# Mutating a minibinder against a VOC domain-containing protein

Target, a VOC domain-containing protein: MSTTRSIESVQLSFLSHRQDAVREFYRRVIGLQEIPGAGGERLRFALGEATLSLSPVEEVSRGVRPEYLAIKASAYDDILARLRLAGHHPVCSLPDSLPRVMYVKDPSGNQLAILD

Starting minibinder, 68 residues: SNDLIAFAFKPPEGSDDIRDQLQEAKRKIRRNADDPEDAERIIAAIRDFIRFMMREHGLDEVDLDEDE

The site is a stretch of target strands and neighboring loops. The binder lays a strand alongside it, with Ile5, Phe7 and Phe9 forming backbone hydrogen bonds to target Lys72, Ala70 and Tyr68, respectively. The binder's second helix covers the adjoining surface, from target Leu98 and Pro99 to Tyr68, and its first helix offers Lys28 for a salt bridge with target Glu8.

All structures and binding effects here are computed predictions, not measurements. Each candidate is compared with its parent, the best design up to that point.

## p.Asn2Ser

Problem: Does p.Asn2Ser disrupt the binder's association with the target?

Solution: No, predicted association is essentially unaffected, and the parent stays. In the binder's opening loop, Asn2 only grazes target Glu49, and serine makes no lasting contact. There seems to be little here to gain or lose.

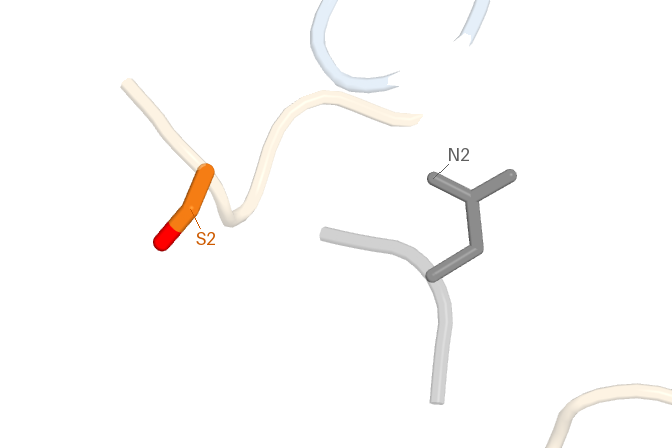
p.Asn2Ser, with the old binder laid onto the new pose, the old side chain gray and the new one orange; target residues, blue in the close-ups, are too distant to appear. In every panel, a dashed line is a polar contact in that particular model; the text goes by what most predictions agree on, which may be fewer bonds.

## p.Leu4His + p.Arg41Gly + p.Phe49Val

Problem: Would you expect p.Leu4His + p.Arg41Gly + p.Phe49Val to loosen the binder's hold?

Solution: Yes, the predicted hold loosens, and the candidate is dropped. In the parent, loop residue Leu4 rests against target Leu47, Gly48 and Ala73. On the second helix, Arg41 meets target Leu98, while Phe49 fills a patch including target Tyr68, Ala70, Tyr103 and Ala113. The candidate has no reliable modelled pose. Each mutation plausibly sacrifices packing, but their effects cannot be separated.

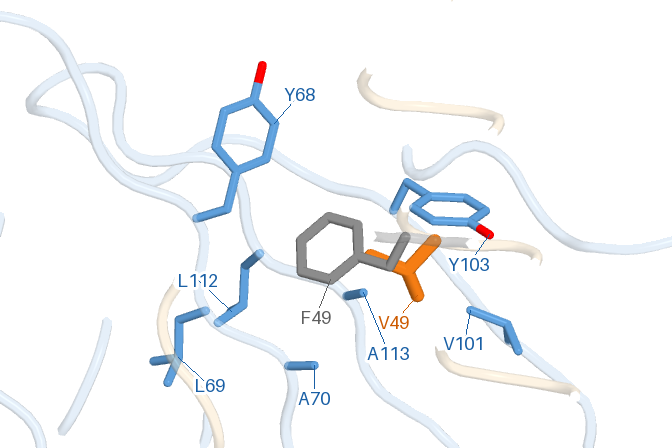
p.Phe49Val, with target residues including Tyr68, Ala70, Tyr103 and Ala113.

## p.Ile46Met

Problem: Could p.Ile46Met give the binder a tighter hold?

Solution: No, the predicted hold is looser, so isoleucine stays. Ile46, on the binder's second helix, lightly brushes target Ala70 and Leu115, whereas methionine settles against Ala70. That closer contact does not explain the loss. Perhaps the flexible chain supports the binder's fold less well than branched isoleucine.

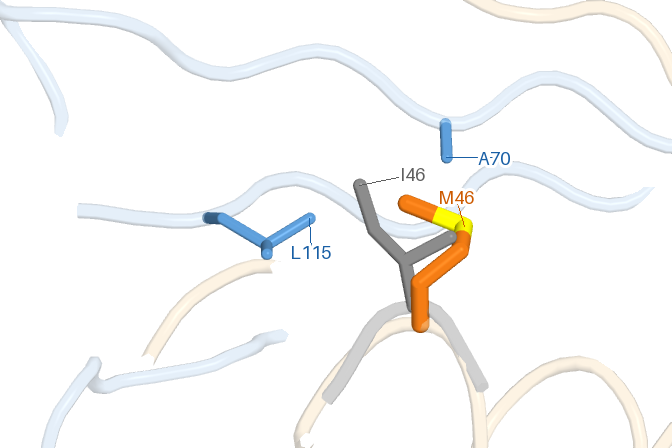
p.Ile46Met beside target Ala70 and Leu115.

## p.Asp3Glu + p.Arg41Ile + p.Ile46Gln

Problem: With p.Asp3Glu + p.Arg41Ile + p.Ile46Gln, does the binder become less sticky toward the target?

Solution: Yes, it is predicted to be far less sticky, and the parent stays. Binder Asp3 originally just skims target Lys72 and Ser74, Arg41 lies against Leu98, and Ile46 sits near Ala70 and Leu115. The candidate cannot be placed with confidence. Polar glutamine in nonpolar surroundings is one suspect, though no single mutation can be blamed.

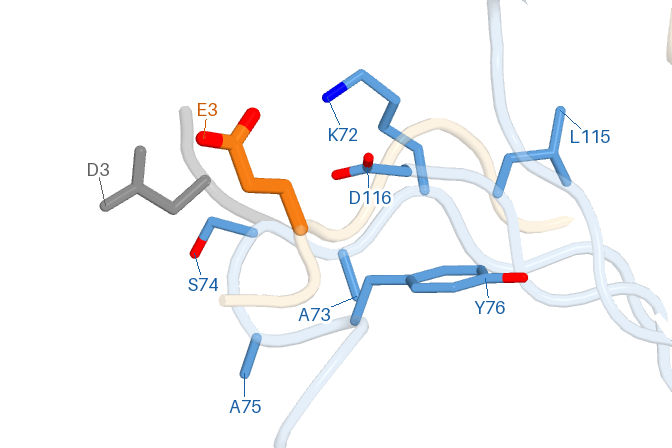
p.Asp3Glu laid onto the parent's pose, near target Lys72, Ala73 and Ser74.

## p.Ala8Lys

Problem: Is the p.Ala8Lys variant predicted to bind more strongly?

Solution: Yes, it appears to bind more strongly, and it becomes the parent. Ala8, on the binder's strand, hardly reaches the target. Lysine extends along target Val10, Gln11 and Glu67, hydrogen-bonds to the Gln11 backbone and forms a salt bridge with Glu67. Its length and positive tip probably both suit this spot. Elsewhere, binder Phe52 gains packing with target Tyr103, and binder Glu56 gains a hydrogen bond to Tyr68.

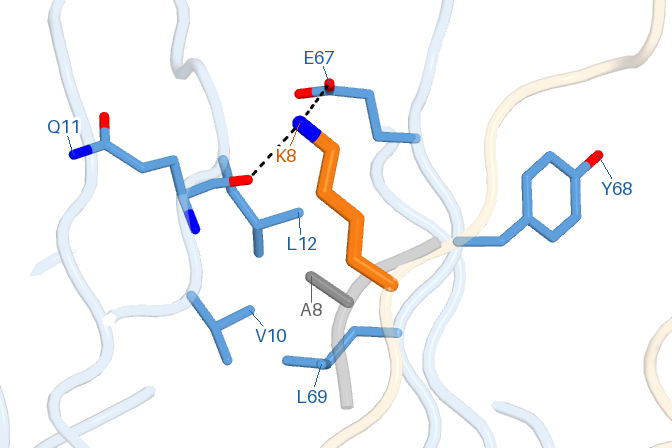
p.Ala8Lys, with target residues including Val10, Gln11 and Glu67.

## p.Phe7Ile

Problem: Would ordering p.Phe7Ile give me a better binder than I have now?

Solution: Yes, a better binder is predicted, and Ile7 joins Lys8 in the parent. Both phenylalanine and isoleucine keep the backbone hydrogen bond to target Ala70, while binder Ala6 loses its packing against Leu47. These contacts do not account for the gain. Isoleucine's general preference for strands may help steady the pairing.

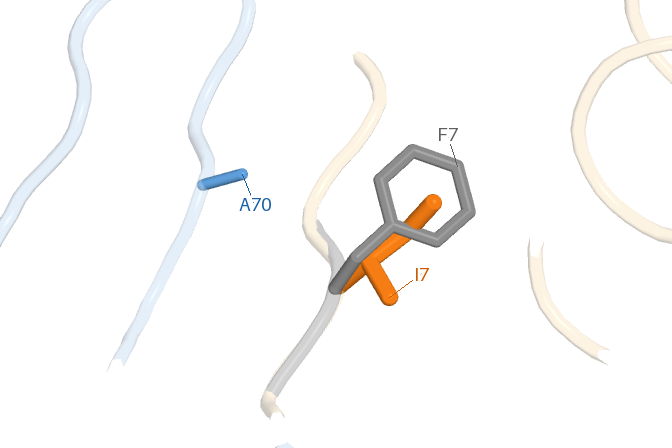
p.Phe7Ile beside target Ala70.

## p.Ala6Lys

Problem: Does p.Ala6Lys disrupt association with the target?

Solution: Yes, predicted association is severely disrupted, and alanine stays. On the binder's strand, Ala6 makes only glancing contact with target Val10, Leu47, Leu69 and Ala70. With lysine, no trustworthy pose emerges. These neighbors are all nonpolar, so a long, charged side chain probably finds neither room nor a partner. Light contact need not mean free space.

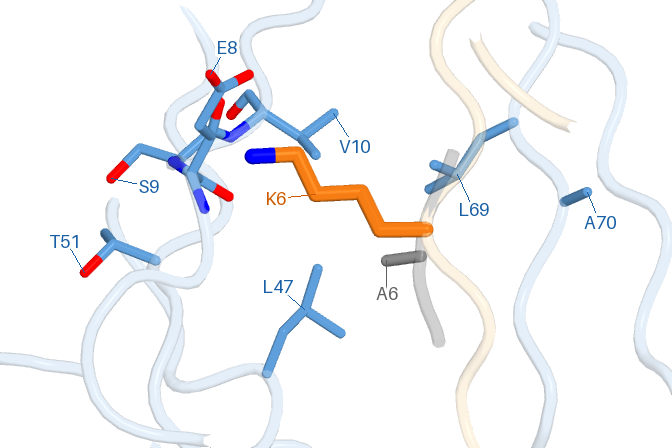
p.Ala6Lys laid onto the parent's pose, with target residues including Val10, Leu47 and Leu69.

## p.Phe49Tyr

Problem: Would you expect p.Phe49Tyr to loosen the binder's hold?

Solution: Yes, the modelled hold loosens, so phenylalanine stays. Tyrosine preserves packing with target Tyr68, Leu69, Ala70, Tyr103 and Ala113 and adds hydrogen bonds to the backbones of Leu69 and Gln111. However, it loses packing with Gln111 and Leu112. The new bonds may not repay the cost of burying a hydroxyl and disturbing the ring's fit.

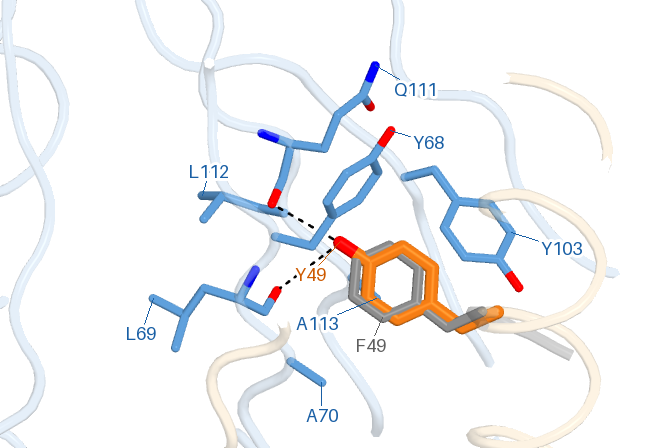
p.Phe49Tyr, with target residues including Leu69, Tyr103, Gln111 and Leu112.

## p.Phe9Asp

Problem: Could p.Phe9Asp give the binder a tighter hold?

Solution: No, a much looser hold is predicted, and the candidate is dropped. Binder Phe9 pairs with target Tyr68 through the backbone, but the aspartate variant yields no dependable pose. Aspartate favors strands poorly and would bring negative charge near target Glu67, either of which could undermine the pairing.

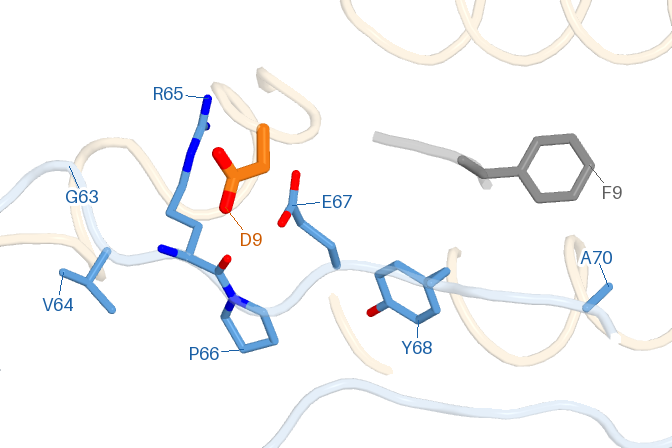
p.Phe9Asp laid onto the parent's pose, near target Arg65, Glu67 and Tyr68.

## p.Phe9Leu

Problem: With p.Phe9Leu, does the binder become less sticky?

Solution: No, it is predicted to be about equally sticky, and the parent stays. Leucine retains the backbone bond to target Tyr68. Binder Phe52 gains contact with Tyr68, while binder Lys8 and Phe49 lose contact with Leu12 and Leu112, respectively. Taken with the aspartate result, this suggests position 9 needs a hydrophobic side chain, though not necessarily a ring.

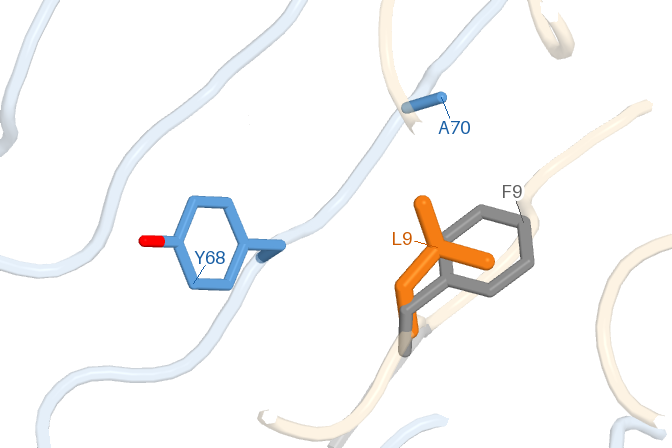
p.Phe9Leu beside target Tyr68 and Ala70.

## p.Pro11Asp

Problem: Is the p.Pro11Asp variant predicted to bind more strongly?

Solution: No, it appears to bind more weakly, so proline stays. In the loop after the binder's strand, both residues lie against target Arg65, and aspartate forms no salt bridge with it. Binder Glu56 also loses its hydrogen bond to target Tyr68. Proline's rigidity may help keep this end of the interface in place.

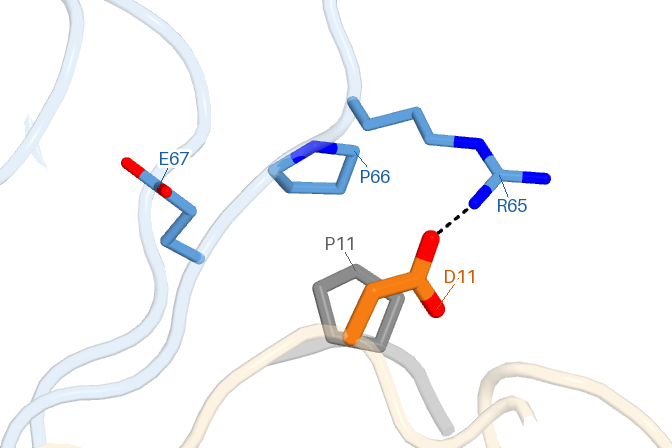
p.Pro11Asp beside target Arg65, Pro66 and Glu67.

## p.His57Asn

Problem: Would ordering p.His57Asn give me a better binder?

Solution: Yes, the prediction is for a better binder, and Asn57 is carried forward. Late in the binder's second helix, His57 both leans on target Tyr68 and hydrogen-bonds to it. Asparagine keeps only the bond. Binder Pro11 now reaches Tyr68 and Ala6 regains Leu47, although Lys8 loses Val10. The smaller polar group may let neighboring residues settle better.

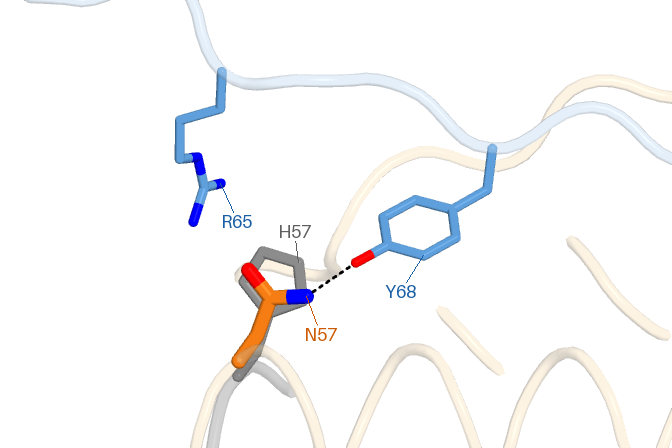
p.His57Asn beside target Arg65 and Tyr68.

## p.Pro11Ala

Problem: Does p.Pro11Ala disrupt association with the target?

Solution: Yes, modelled association weakens, and the parent stays. Binder Pro11 now touches target Arg65 and Tyr68 and hydrogen-bonds to Arg65 through its backbone. Alanine keeps only the Arg65 packing, though binder Lys8 recovers Val10. Since neutral alanine and charged aspartate both fall short, losing proline's shape is the likelier common cause.

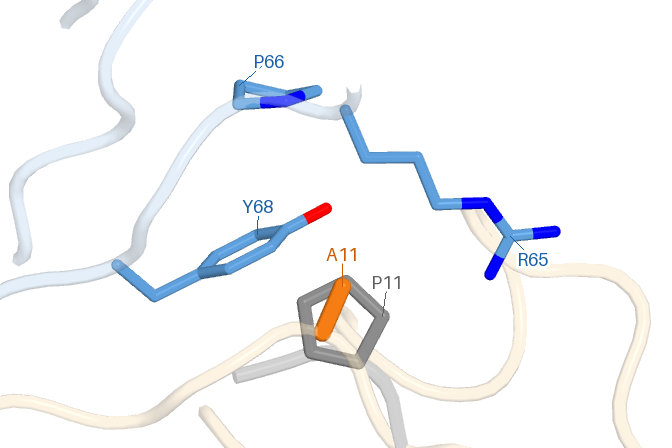
p.Pro11Ala beside target Arg65, Pro66 and Tyr68.

## p.Asp3Lys + p.Asp38Glu + p.Met53Ile

Problem: Would you expect p.Asp3Lys + p.Asp38Glu + p.Met53Ile to loosen the binder's hold?

Solution: No, the predicted hold tightens, and all three mutations enter the parent. Binder position 3 only skims target Lys72 with either residue. On the second helix, the longer Glu38 makes a salt bridge with Lys72, which Asp38 scarcely reaches, and Ile53 rests on target Tyr68 as methionine does. Binder Pro11 trades Tyr68 for Glu67, and Phe49 loses Leu112. The salt bridge is an appealing explanation, but the credit belongs to the combination.

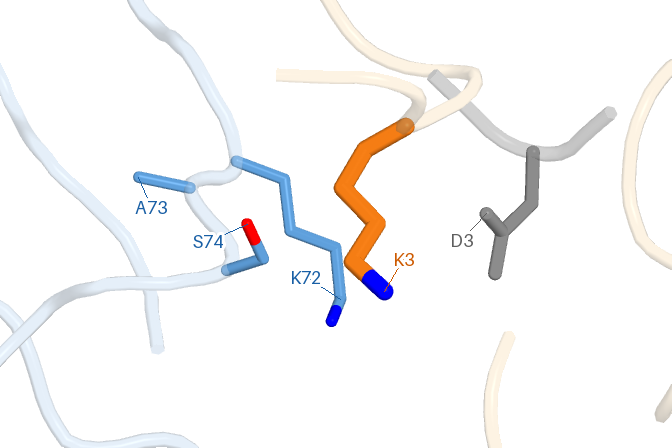
p.Asp3Lys, with the old binder laid onto the new pose, near target Lys72, Ala73 and Ser74.

## p.Asn57Met

Problem: Could p.Asn57Met give the binder a tighter hold?

Solution: No, the computed hold is looser, so asparagine stays. In this parent, Asn57 hydrogen-bonds to target Arg65 and Tyr68, and methionine merely brushes them. Binder Glu56 also loses its bond to Tyr68 and Pro11 loses Glu67, while Lys8 regains Val10. This corner seems to reward compact polar groups over hydrophobic length.

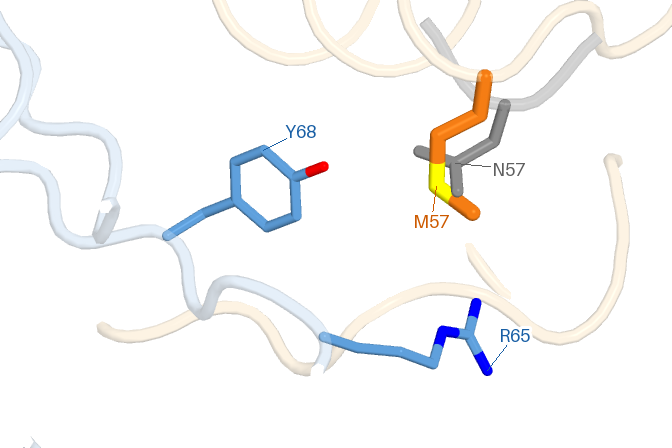
p.Asn57Met beside target Arg65 and Tyr68.

## p.Arg41Ile + p.Phe49His + p.Phe52Tyr

Problem: With p.Arg41Ile + p.Phe49His + p.Phe52Tyr, does the binder become less sticky?

Solution: Yes, it is predicted to be much less sticky, and the candidate is dropped. Along the binder's second helix, position 41 shifts from target Leu98 to Pro99. His49 keeps Ala70, Tyr103 and Ala113 but loses Tyr68, Leu69, Gln111 and the backbone's hydrogen bond to Tyr103. Tyr52 keeps Tyr103 but loses Gln111. A smaller, more polar ring at 49 is a plausible cause, although this candidate does not isolate it.

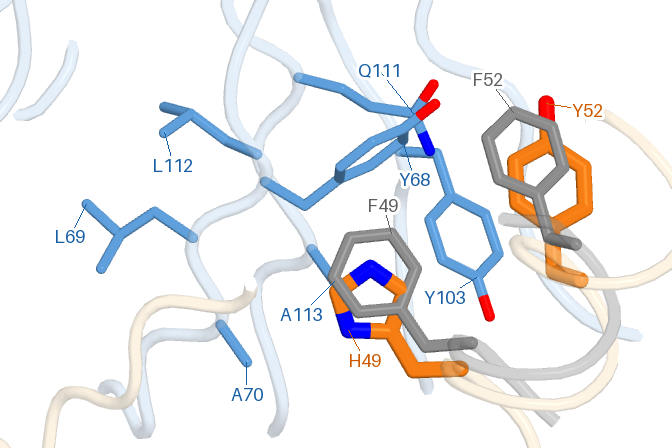
p.Phe49His and p.Phe52Tyr, with target residues including Tyr68, Tyr103 and Gln111.

## p.Phe52Ile

Problem: Is the p.Phe52Ile variant predicted to bind more strongly?

Solution: No, it appears comparable, and the parent stays. Isoleucine keeps the contact with target Tyr103 but gives up Gln111, and the backbone of binder Phe49 loses its hydrogen bond to Tyr103. Those interactions seem dispensable here, so position 52 apparently does not require a ring.

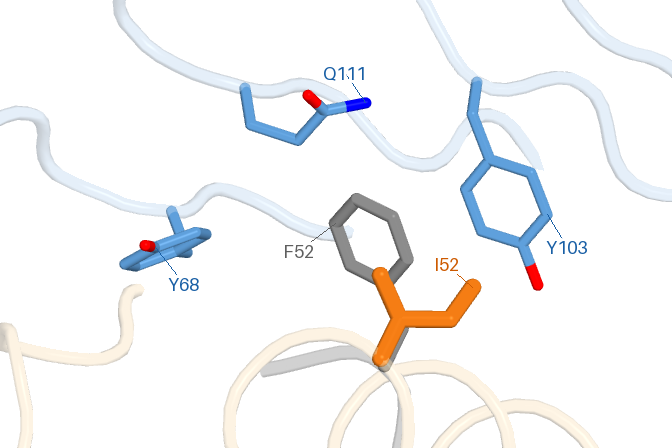
p.Phe52Ile beside target Tyr68, Tyr103 and Gln111.

## What this target wants

The best design carries p.Asp3Lys + p.Phe7Ile + p.Ala8Lys + p.Asp38Glu + p.Met53Ile + p.His57Asn. It is predicted to bind far better than the starting design, with a confidently modelled interface.

Its sequence: SNKLIAIKFKPPEGSDDIRDQLQEAKRKIRRNADDPEEAERIIAAIRDFIRFIMRENGLDEVDLDEDE

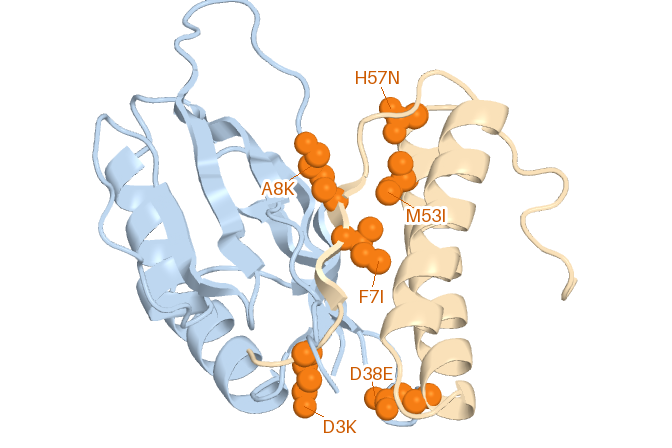
The whole final complex, with the target pale blue, the binder pale orange and side chains that differ from the start as orange spheres.

The predictions favor a binder strand whose positions 5, 7 and 9 pair with target Lys72, Ala70 and Tyr68. Along it, they favor small alanine at 6 facing target Leu47, isoleucine at 7, lysine at 8 reaching target Gln11 and Glu67, and phenylalanine or leucine at 9. Proline at 11 follows, against target Arg65.

On the second helix, they favor phenylalanine at 49 in the patch between target Tyr68 and Tyr103, isoleucine at 46, phenylalanine or isoleucine at 52, and asparagine at 57 bonding to target Arg65 and Tyr68. Glu38 opposite target Lys72 and Ile53 against Tyr68 are supported only as a package with Lys3.

The predictions argue most strongly against lysine at 6 and aspartate at 9. They also disfavor replacing Pro11, adding a hydroxyl at 49, and placing methionine at 46 or 57, even where a replacement brings new contacts.